The target is an HU domain-containing protein from Marinilabiliales.

Target sequence: MSINFKVIGRKNPRDPQAPAKYYASLNSKGRRNIRYIAGEIADRSSLNKMDVLSVIEGFLQIVPKTLNDGYTVDLGEFGNMGLIAKSDAVEKQEEFNATHIQGVKVSFRPGKLFKHELTDAEFEKITTPEESPVTSE

Starting binder: SNEYSRAFLRAMRELLAGEREESIRKMREIASKMSPETARRLNEILDKAERGEINFIQAAFEMLMILIEANQ

A model of the two together, with the target as the first chain:
């Protein structure tokens, strides 16, 4: 099983006379939804697909609520999730208050086993003439 | 076997929905009817969660992995 990529060109806007440099762009083969994931788990374990899906849906419901309560979500060696503030800046520390927080972004930090699985990645080059543009850095 | 795994997964869904005390009681009862090794592993996770050593989301995730392994 492999990860598709295509080659894209980028010019350095600081030096437009320099030749373009070429980089990989990963190309998705499609998407797999939670019903597909539950089916794979059920096929490999003899567990019932709908029960597995129900547990997955439970995770999808409780994780955002837990983050919104101010906790990180720890999934062990799979990884963890947390929030990162989108913050304004103020000049004086004592003037900072909650109104200076514009919102949050969700972070995911892959764990040891998650990262290990990705180290065996194999890449396959694809080419589509209509999708080989040269762009600026 | 398969019947007990199904009942356990349903109780796990209840745990994630916030029905902590009743779902844990159900899970321990169901685990007692599984193999001794599986029961030991599941009860260890439940004990850690009740002591606050892991949160119940992590507990549910780890117990799901135990069931997957036990049913392979």
């Amino acid at each position: 099983m492999s990860i598709n990529f295509k080659v894209i060109g980028r010019k350095n806007p600081r030096d437009p006379q320099a030749p373009a440099k070429y980089y990989a762009s990963l190309n998705s083969k499609g998407r797999r939804n939670i019903r597909y994931i539950a089916g794979e788990i059920a096929d490999r374990s003899s567990l019932n697909k709908m029960d597995v899906l129900s547990v997955i849906e439970g995770f999808l419901q409780i994780v955002p609520k837990t983050l919104n309560d101010g906790y990180t979500v720890d999934l062990g060696e799979f990884g963890n999730m947390g929030l990162i503030a989108k913050s304004d800046a103020v000049e004086k520390q004592e003037e900072f208050n909650a109104t200076h927080i514009q919102g949050v972004k969700v972070s995911f930090r892959p764990g040891k086993l998650f990262k290990h699985e990705l180290t065996d990645a194999e890449f396959e080059k694809i080419t589509t003439p209509e999708e080989s543009p040269v762009t600026s850095e | 076997s398969n019947e007990y795994s199904r009942a356990f997964l349903r109780a796990m869904r209840e745990l994630l929905a916030g029905e902590r005390e009743e779902s844990i009681r159900k899970m321990r009862e169901i685990a007692s009817k599984m193999s001794p090794e599986t029961a030991r592993r599941l009860n260890e996770i439940l004990d850690k969660a009740e002591r606050g050593e892991i949160n119940f989301i992590q507990a549910a995730f780890e117990m799901l992995m135990i069931l997957i392994e036990a049913n392979q």

Every structure and every effect on binding described here is computed, with nothing measured in the lab.

What does F to W at position 61 do? In the binder's fourth helix, F61 rests against the target's F59, L75 and F78.

Prediction: The mutant binds better and becomes the best design so far. W61 keeps the same partners, and its larger ring probably fills this hydrophobic patch more completely.

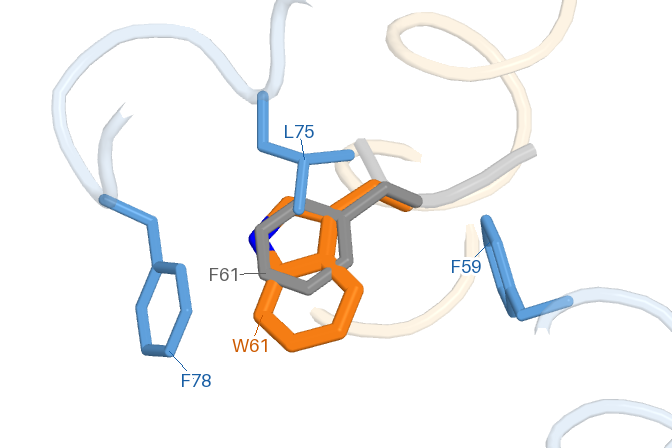
F to W at position 61 beside target F59, L75 and F78, with the old side chain gray, the new one orange and target residues blue. These views use one predicted model apiece and draw its polar contacts as dashes; the discussion ignores those that don't recur across predictions.

How about I to M at position 68? Further along that helix, I68 touches the target's I41 and L47.

Prediction: The substitution is expected to hurt, so I68 stays. M68 contacts only I41, and binder N71 loses a hydrogen bond to target S46. Branched isoleucine may fit here better than flexible methionine.

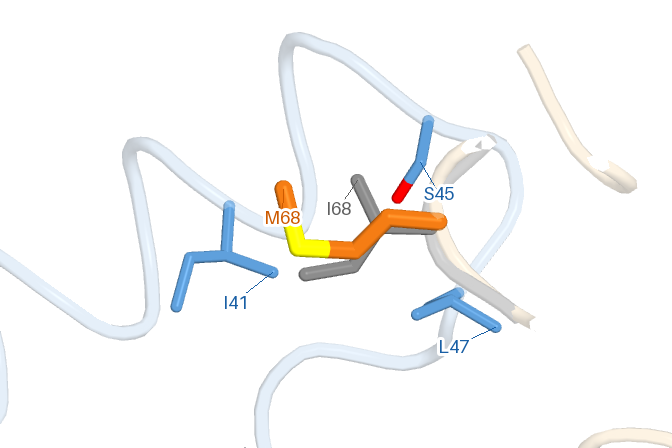
I to M at position 68, with target I41, S45 and L47.

What happens with L to F at position 64? L64, also in helix 4, only grazes the target's V55.

Prediction: Binding strengthens, and F64 is carried forward. The ring nestles against target V52, V55 and I56, apparently filling hydrophobic space that leucine leaves open.

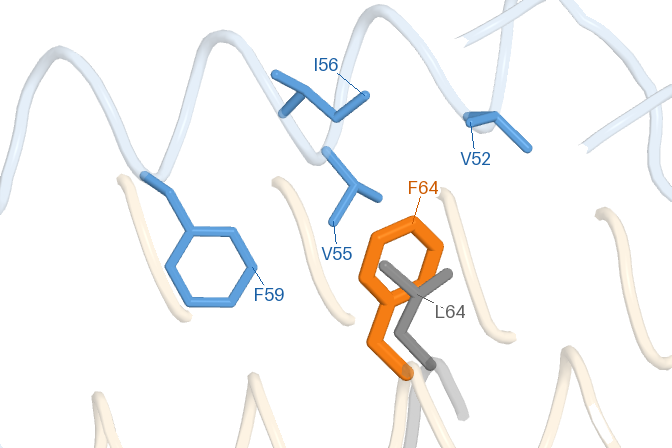
L to F at position 64, with target V52, V55, I56 and F59.

What if A to L at position 60 is combined with N to S at position 71? In helix 4, A60 sits against the target's F59, while N71 touches target L47 and hydrogen-bonds to S46.

Prediction: The mutant binds far worse and is dropped. L60 still meets F59, and S71 keeps a backbone hydrogen bond to S46, but in helix 1 the binder's R6 loses its salt bridge to target D51. Leucine may be nudging the binder out of place, though either substitution could be responsible.

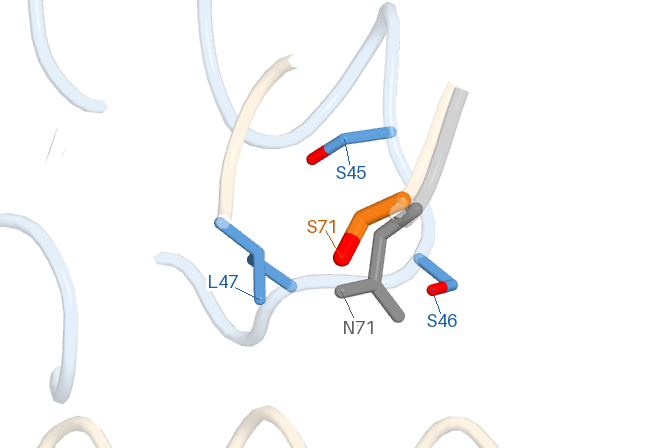
N to S at position 71, with target S45, S46 and L47.

How does R to K at position 13 fare? From helix 1, R13 hydrogen-bonds to the target's S54 and Q61 and lies against G58.

Prediction: It underperforms in silico, and R13 remains. K13 touches only S54, without the hydrogen bonds. Since the charge is unchanged, arginine's reach and its forked, hydrogen-donating tip are likely what count.

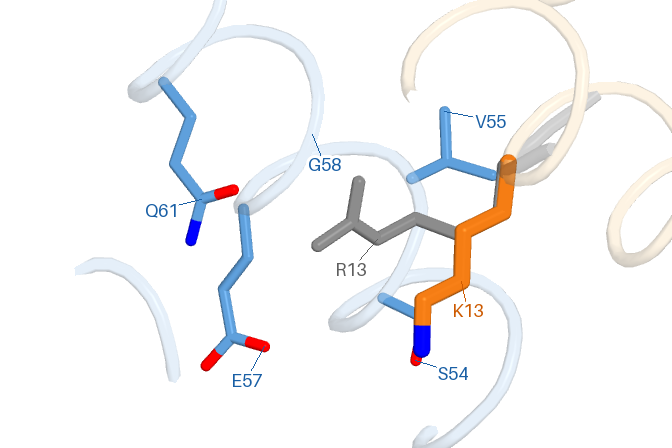
R to K at position 13, with target S54, V55, E57, G58 and Q61.

What comes of L to A at position 16 together with Q to M at position 58? The binder's L16, in helix 1, covers target G58 and F59, and its Q58, in helix 4, leans on target D74.

Prediction: The pair is expected to reduce affinity sharply, and neither is kept. No reliable binding arrangement emerges. Removing leucine's hydrophobic bulk is a plausible cause, but its effect cannot be separated from that of M58.

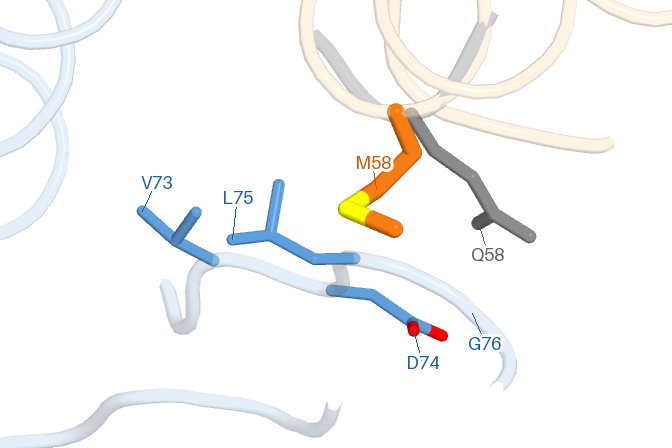
Q to M at position 58, overlaid on the earlier design's pose, with target V73, D74, L75 and G76.

Does E to D at position 53 matter? E53 lies in a binder loop and has no consistent contact with the target.

Prediction: Binding is about the same, and E53 is left in place. D53 also stays clear of the target, so shortening this acidic side chain probably changes little.

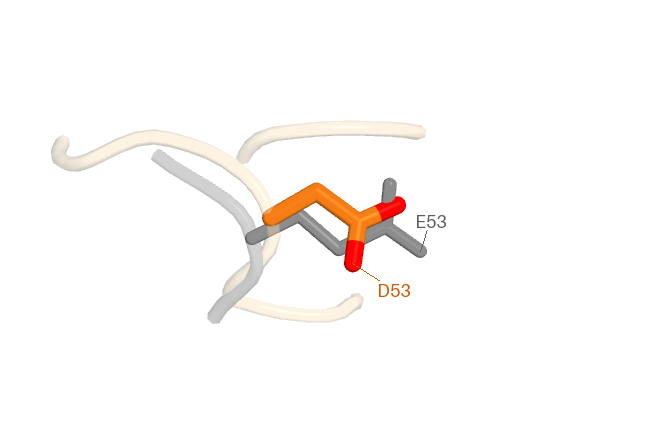
E to D at position 53, with no target residue near enough to draw.

What about F to K at position 64? F64 sits among the target's V52, V55 and I56.

Prediction: Binding weakens greatly, so F64 stays. The mutant has no dependable placement on the target, most likely because burying a charge among hydrophobic side chains is costly.

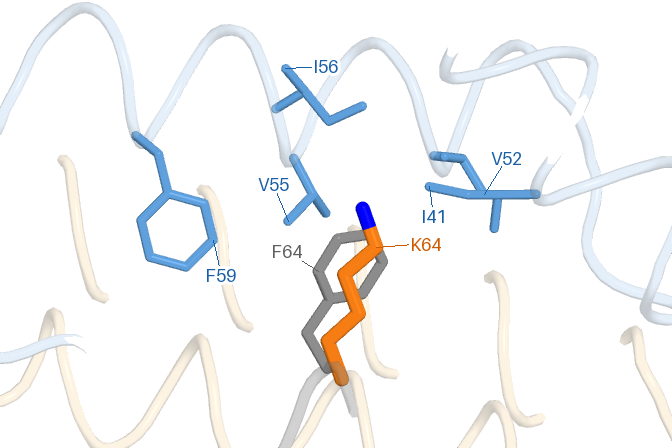
F to K at position 64, overlaid on the earlier design's pose, with target I41, V52, V55, I56 and F59.

What is the effect of R to Y at position 6 plus A to L at position 60? R6 touches the target's N48 and forms a salt bridge with D51, while A60 adjoins target F59.

Prediction: The mutant underperforms badly in silico and is set aside. Y6 lies along target S46, L47 and N48 and hydrogen-bonds to the S46 backbone, but cannot replace the salt bridge. L60 has no lasting contact, and binder R13 loses hydrogen bonds to target S54 and Q61. Lost charge, crowding at position 60 or both could explain this.

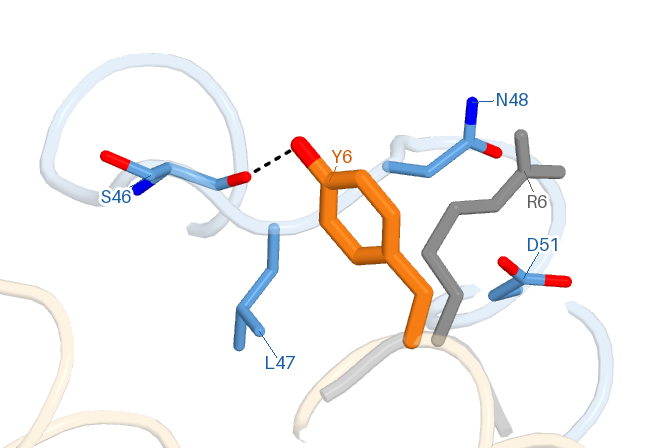
R to Y at position 6, with target S46, L47, N48 and D51.

How do M to I at position 12 and N to D at position 55 work together? M12, in helix 1, contacts the target's V55, and the binder's loop residue N55 just brushes target D74.

Prediction: They are expected to enhance affinity, and both join the best design so far. I12 still meets V55, binder D55 has no regular partner, and binder R6 settles against target D51. These small shifts do not clearly explain the gain or show which substitution provides it.

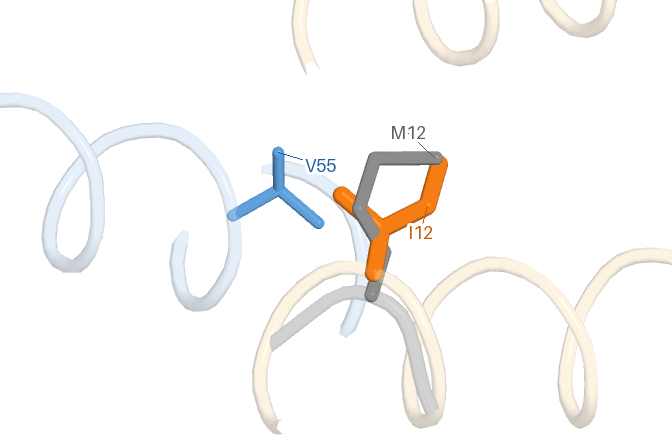
M to I at position 12, with target V55.

What does R to M at position 13 change? R13 lies on the target's S54 and G58, hydrogen-bonding to Q61 and the S54 backbone.

Prediction: The mutant binds worse and is not kept. M13 touches target S54 and V55, but a nonpolar chain of similar shape cannot supply arginine's hydrogen bonds, which probably accounts for the loss.

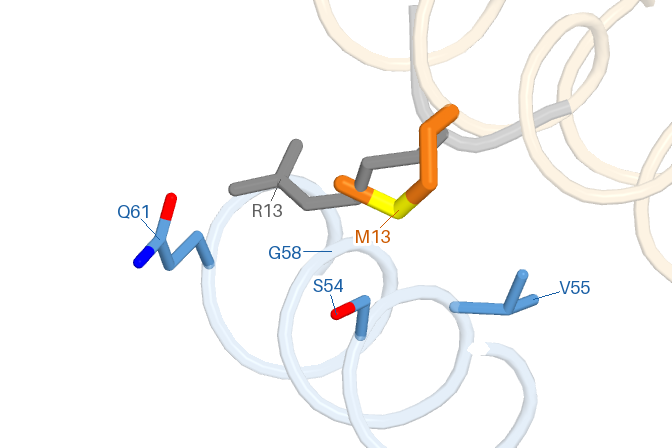
R to M at position 13, with target S54, V55, G58 and Q61.

What follows from A to F at position 60? The small methyl group of A60 meets the target's F59.

Prediction: This is expected to hurt a great deal, and A60 stays. F60 reaches target V55 as well as F59, but binder F64 loses target V52 and binder Q58 loses target D74. The ring seems to displace its neighbors. With both L60 mutants also doing poorly, this suggests room for only a small side chain.

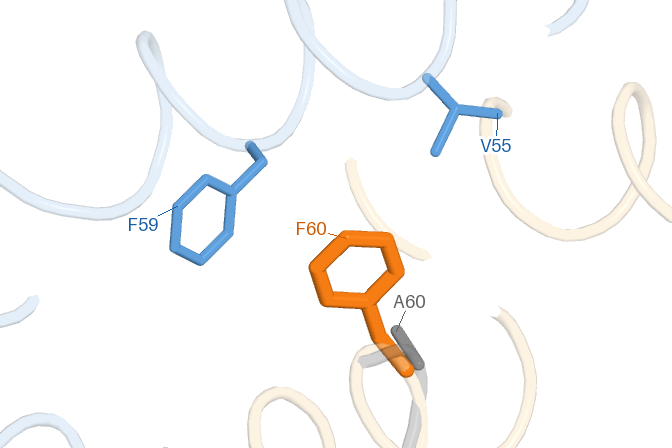
A to F at position 60, with target V55 and F59.

And R to E at position 13? This reverses the charge of the residue that touches the target's S54, G58 and Q61.

Prediction: Binding weakens, so arginine is retained. E13 scarcely reaches S54. Glutamate is shorter and cannot donate a hydrogen bond to a backbone carbonyl, a likely reason for its retreat.

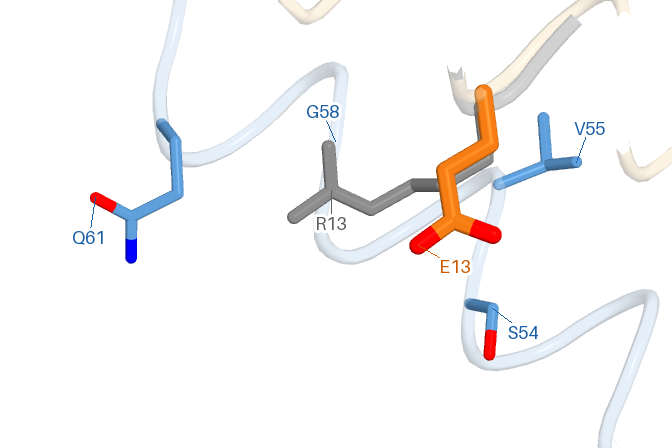
R to E at position 13, with target S54, V55, G58 and Q61.

Where do R to K at position 6 and R to Y at position 13 lead? R6 contacts the target's N48 and pairs with D51, while R13 engages target S54, G58 and Q61.

Prediction: The mutant underperforms in silico, and both arginines stay. K6 touches D51 without a salt bridge, and Y13 covers S54 and G58 without hydrogen bonds. Either missing polar interaction could contribute.

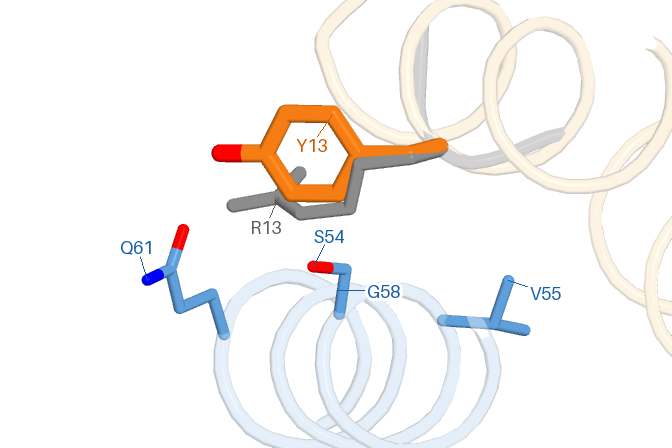
R to Y at position 13, with target S54, V55, G58 and Q61.

What happens when L to R at position 9 accompanies R to F at position 10? In helix 1, L9 tucks against the target's L47, D51 and V55, whereas R10 only skims D51.

Prediction: The mutant binds much worse and is discarded. No trustworthy pose is found for it. A charge forced between L47 and V55 is the likelier problem, although F10 may share the blame.

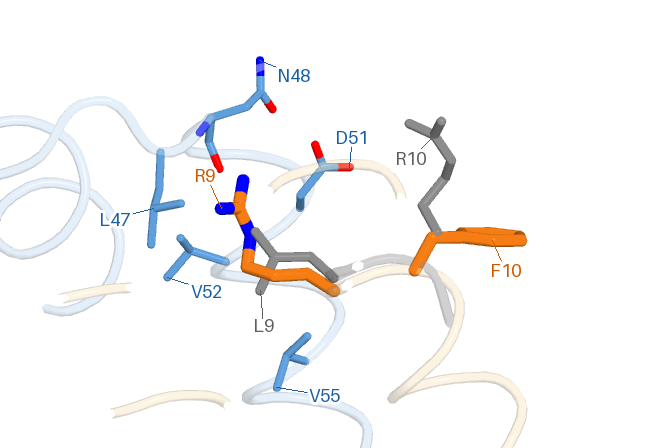
L to R at position 9 and R to F at position 10, overlaid on the earlier design's pose, with target L47, N48, D51, V52 and V55.

How about R to Q at position 13 with N to L at position 71? R13 hydrogen-bonds to the target's S54 and Q61, and N71 currently rests on target S45 and L47.

Prediction: Affinity is expected to fall steeply, so neither is adopted. Q13 merely touches S54, while L71 keeps asparagine's partners. Lost hydrogen bonds fit the earlier pattern at position 13, but the contacts do not explain why this drop is larger.

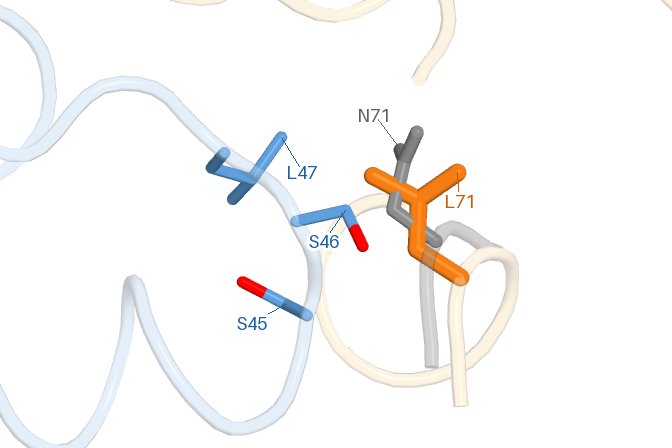
N to L at position 71, with target S45, S46 and L47.

What does R to A at position 10 do? In the best design so far, R10 makes only glancing contact with the target's D51.

Prediction: Binding is essentially unchanged, and R10 is kept. A10 has no stable contact, which suggests that arginine adds little here.

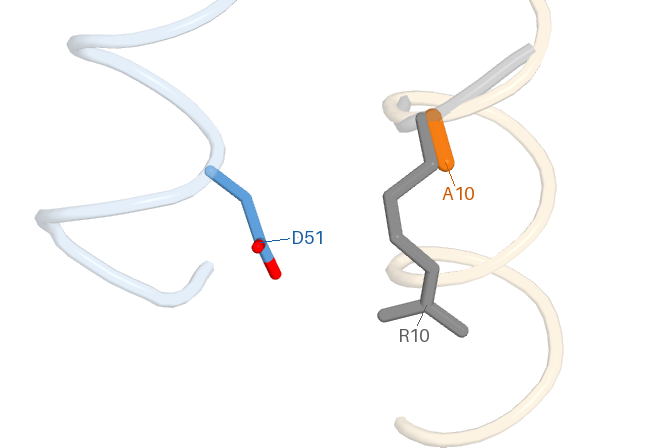
R to A at position 10, with target D51.

What comes of Q to Y at position 58 and N to Y at position 71? The binder's Q58 lies against target D74, and its N71 against target S45 and L47.

Prediction: The mutant outperforms in silico and becomes the best design so far. Y58 stays on D74, while Y71 touches L47 and makes a backbone-to-backbone hydrogen bond with target S46. Binder W61 also gains a hydrogen bond to the backbone of target L75. The rings may seat helix 4 more snugly, though neither can be credited alone.

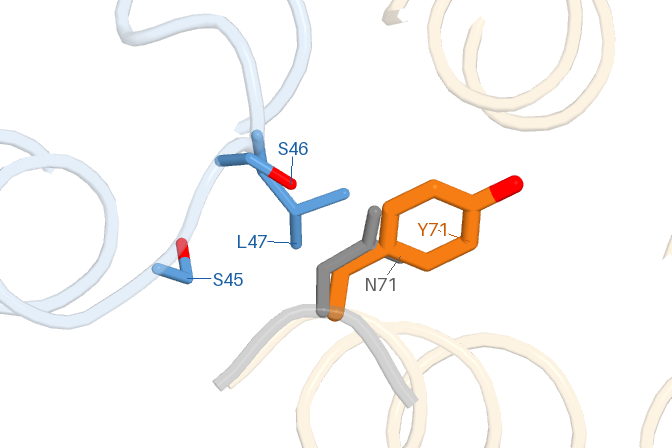
N to Y at position 71, with target S45, S46 and L47.

What about R to N at position 10? In the current design, R10 forms a salt bridge with the target's D51.

Prediction: Affinity is about the same, and R10 stays. N10 makes no persistent contact. The bridge appears dispensable, perhaps because binder R6 already pairs with D51.

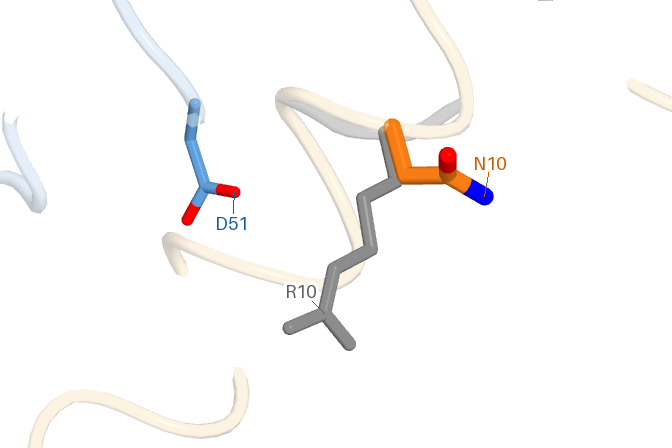
R to N at position 10, with target D51.

The best design overall carries I12, D55, Y58, W61, F64 and Y71. It is predicted to bind far better than the starting binder, with a confidently modelled interface.

Final binder: SNEYSRAFLRAIRELLAGEREESIRKMREIASKMSPETARRLNEILDKAERGEIDFIYAAWEMFMILIEAYQ

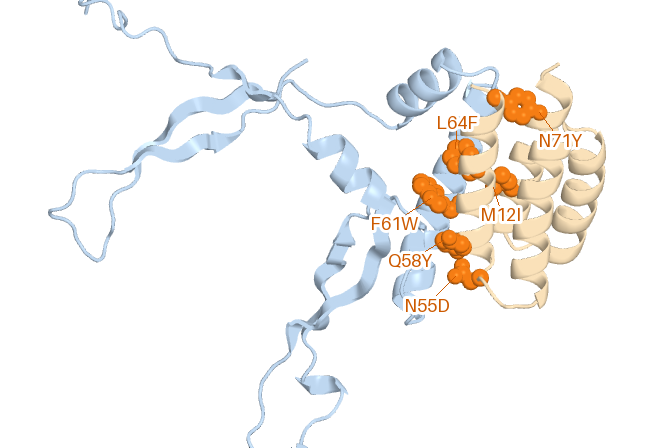
The final complex, with the target pale blue, the binder pale orange and side chains that differ from the start as orange spheres.

For this target, the predictions favor a hydrophobic core with large aromatic residues in specific places: binder W61 against target F59, L75 and F78, and binder F64 against target V52, V55 and I56. The binder's L9, I12, L16, I57 and I68 complete that surface, though only I68 is tested alone. Position 60, facing target F59, does best as a small alanine.

Among polar contacts, the predictions favor arginine at binder position 13, hydrogen-bonding to target S54 and Q61. They probably also favor arginine at position 6, paired with target D51, although it is only ever changed alongside another residue. Tyrosines at binder positions 58 and 71 are expected to help as a pair, while positions 10 and 53 tolerate the substitutions tried. The changes to avoid are bulk at position 60, charge at position 64 and probably 9, and replacing R13.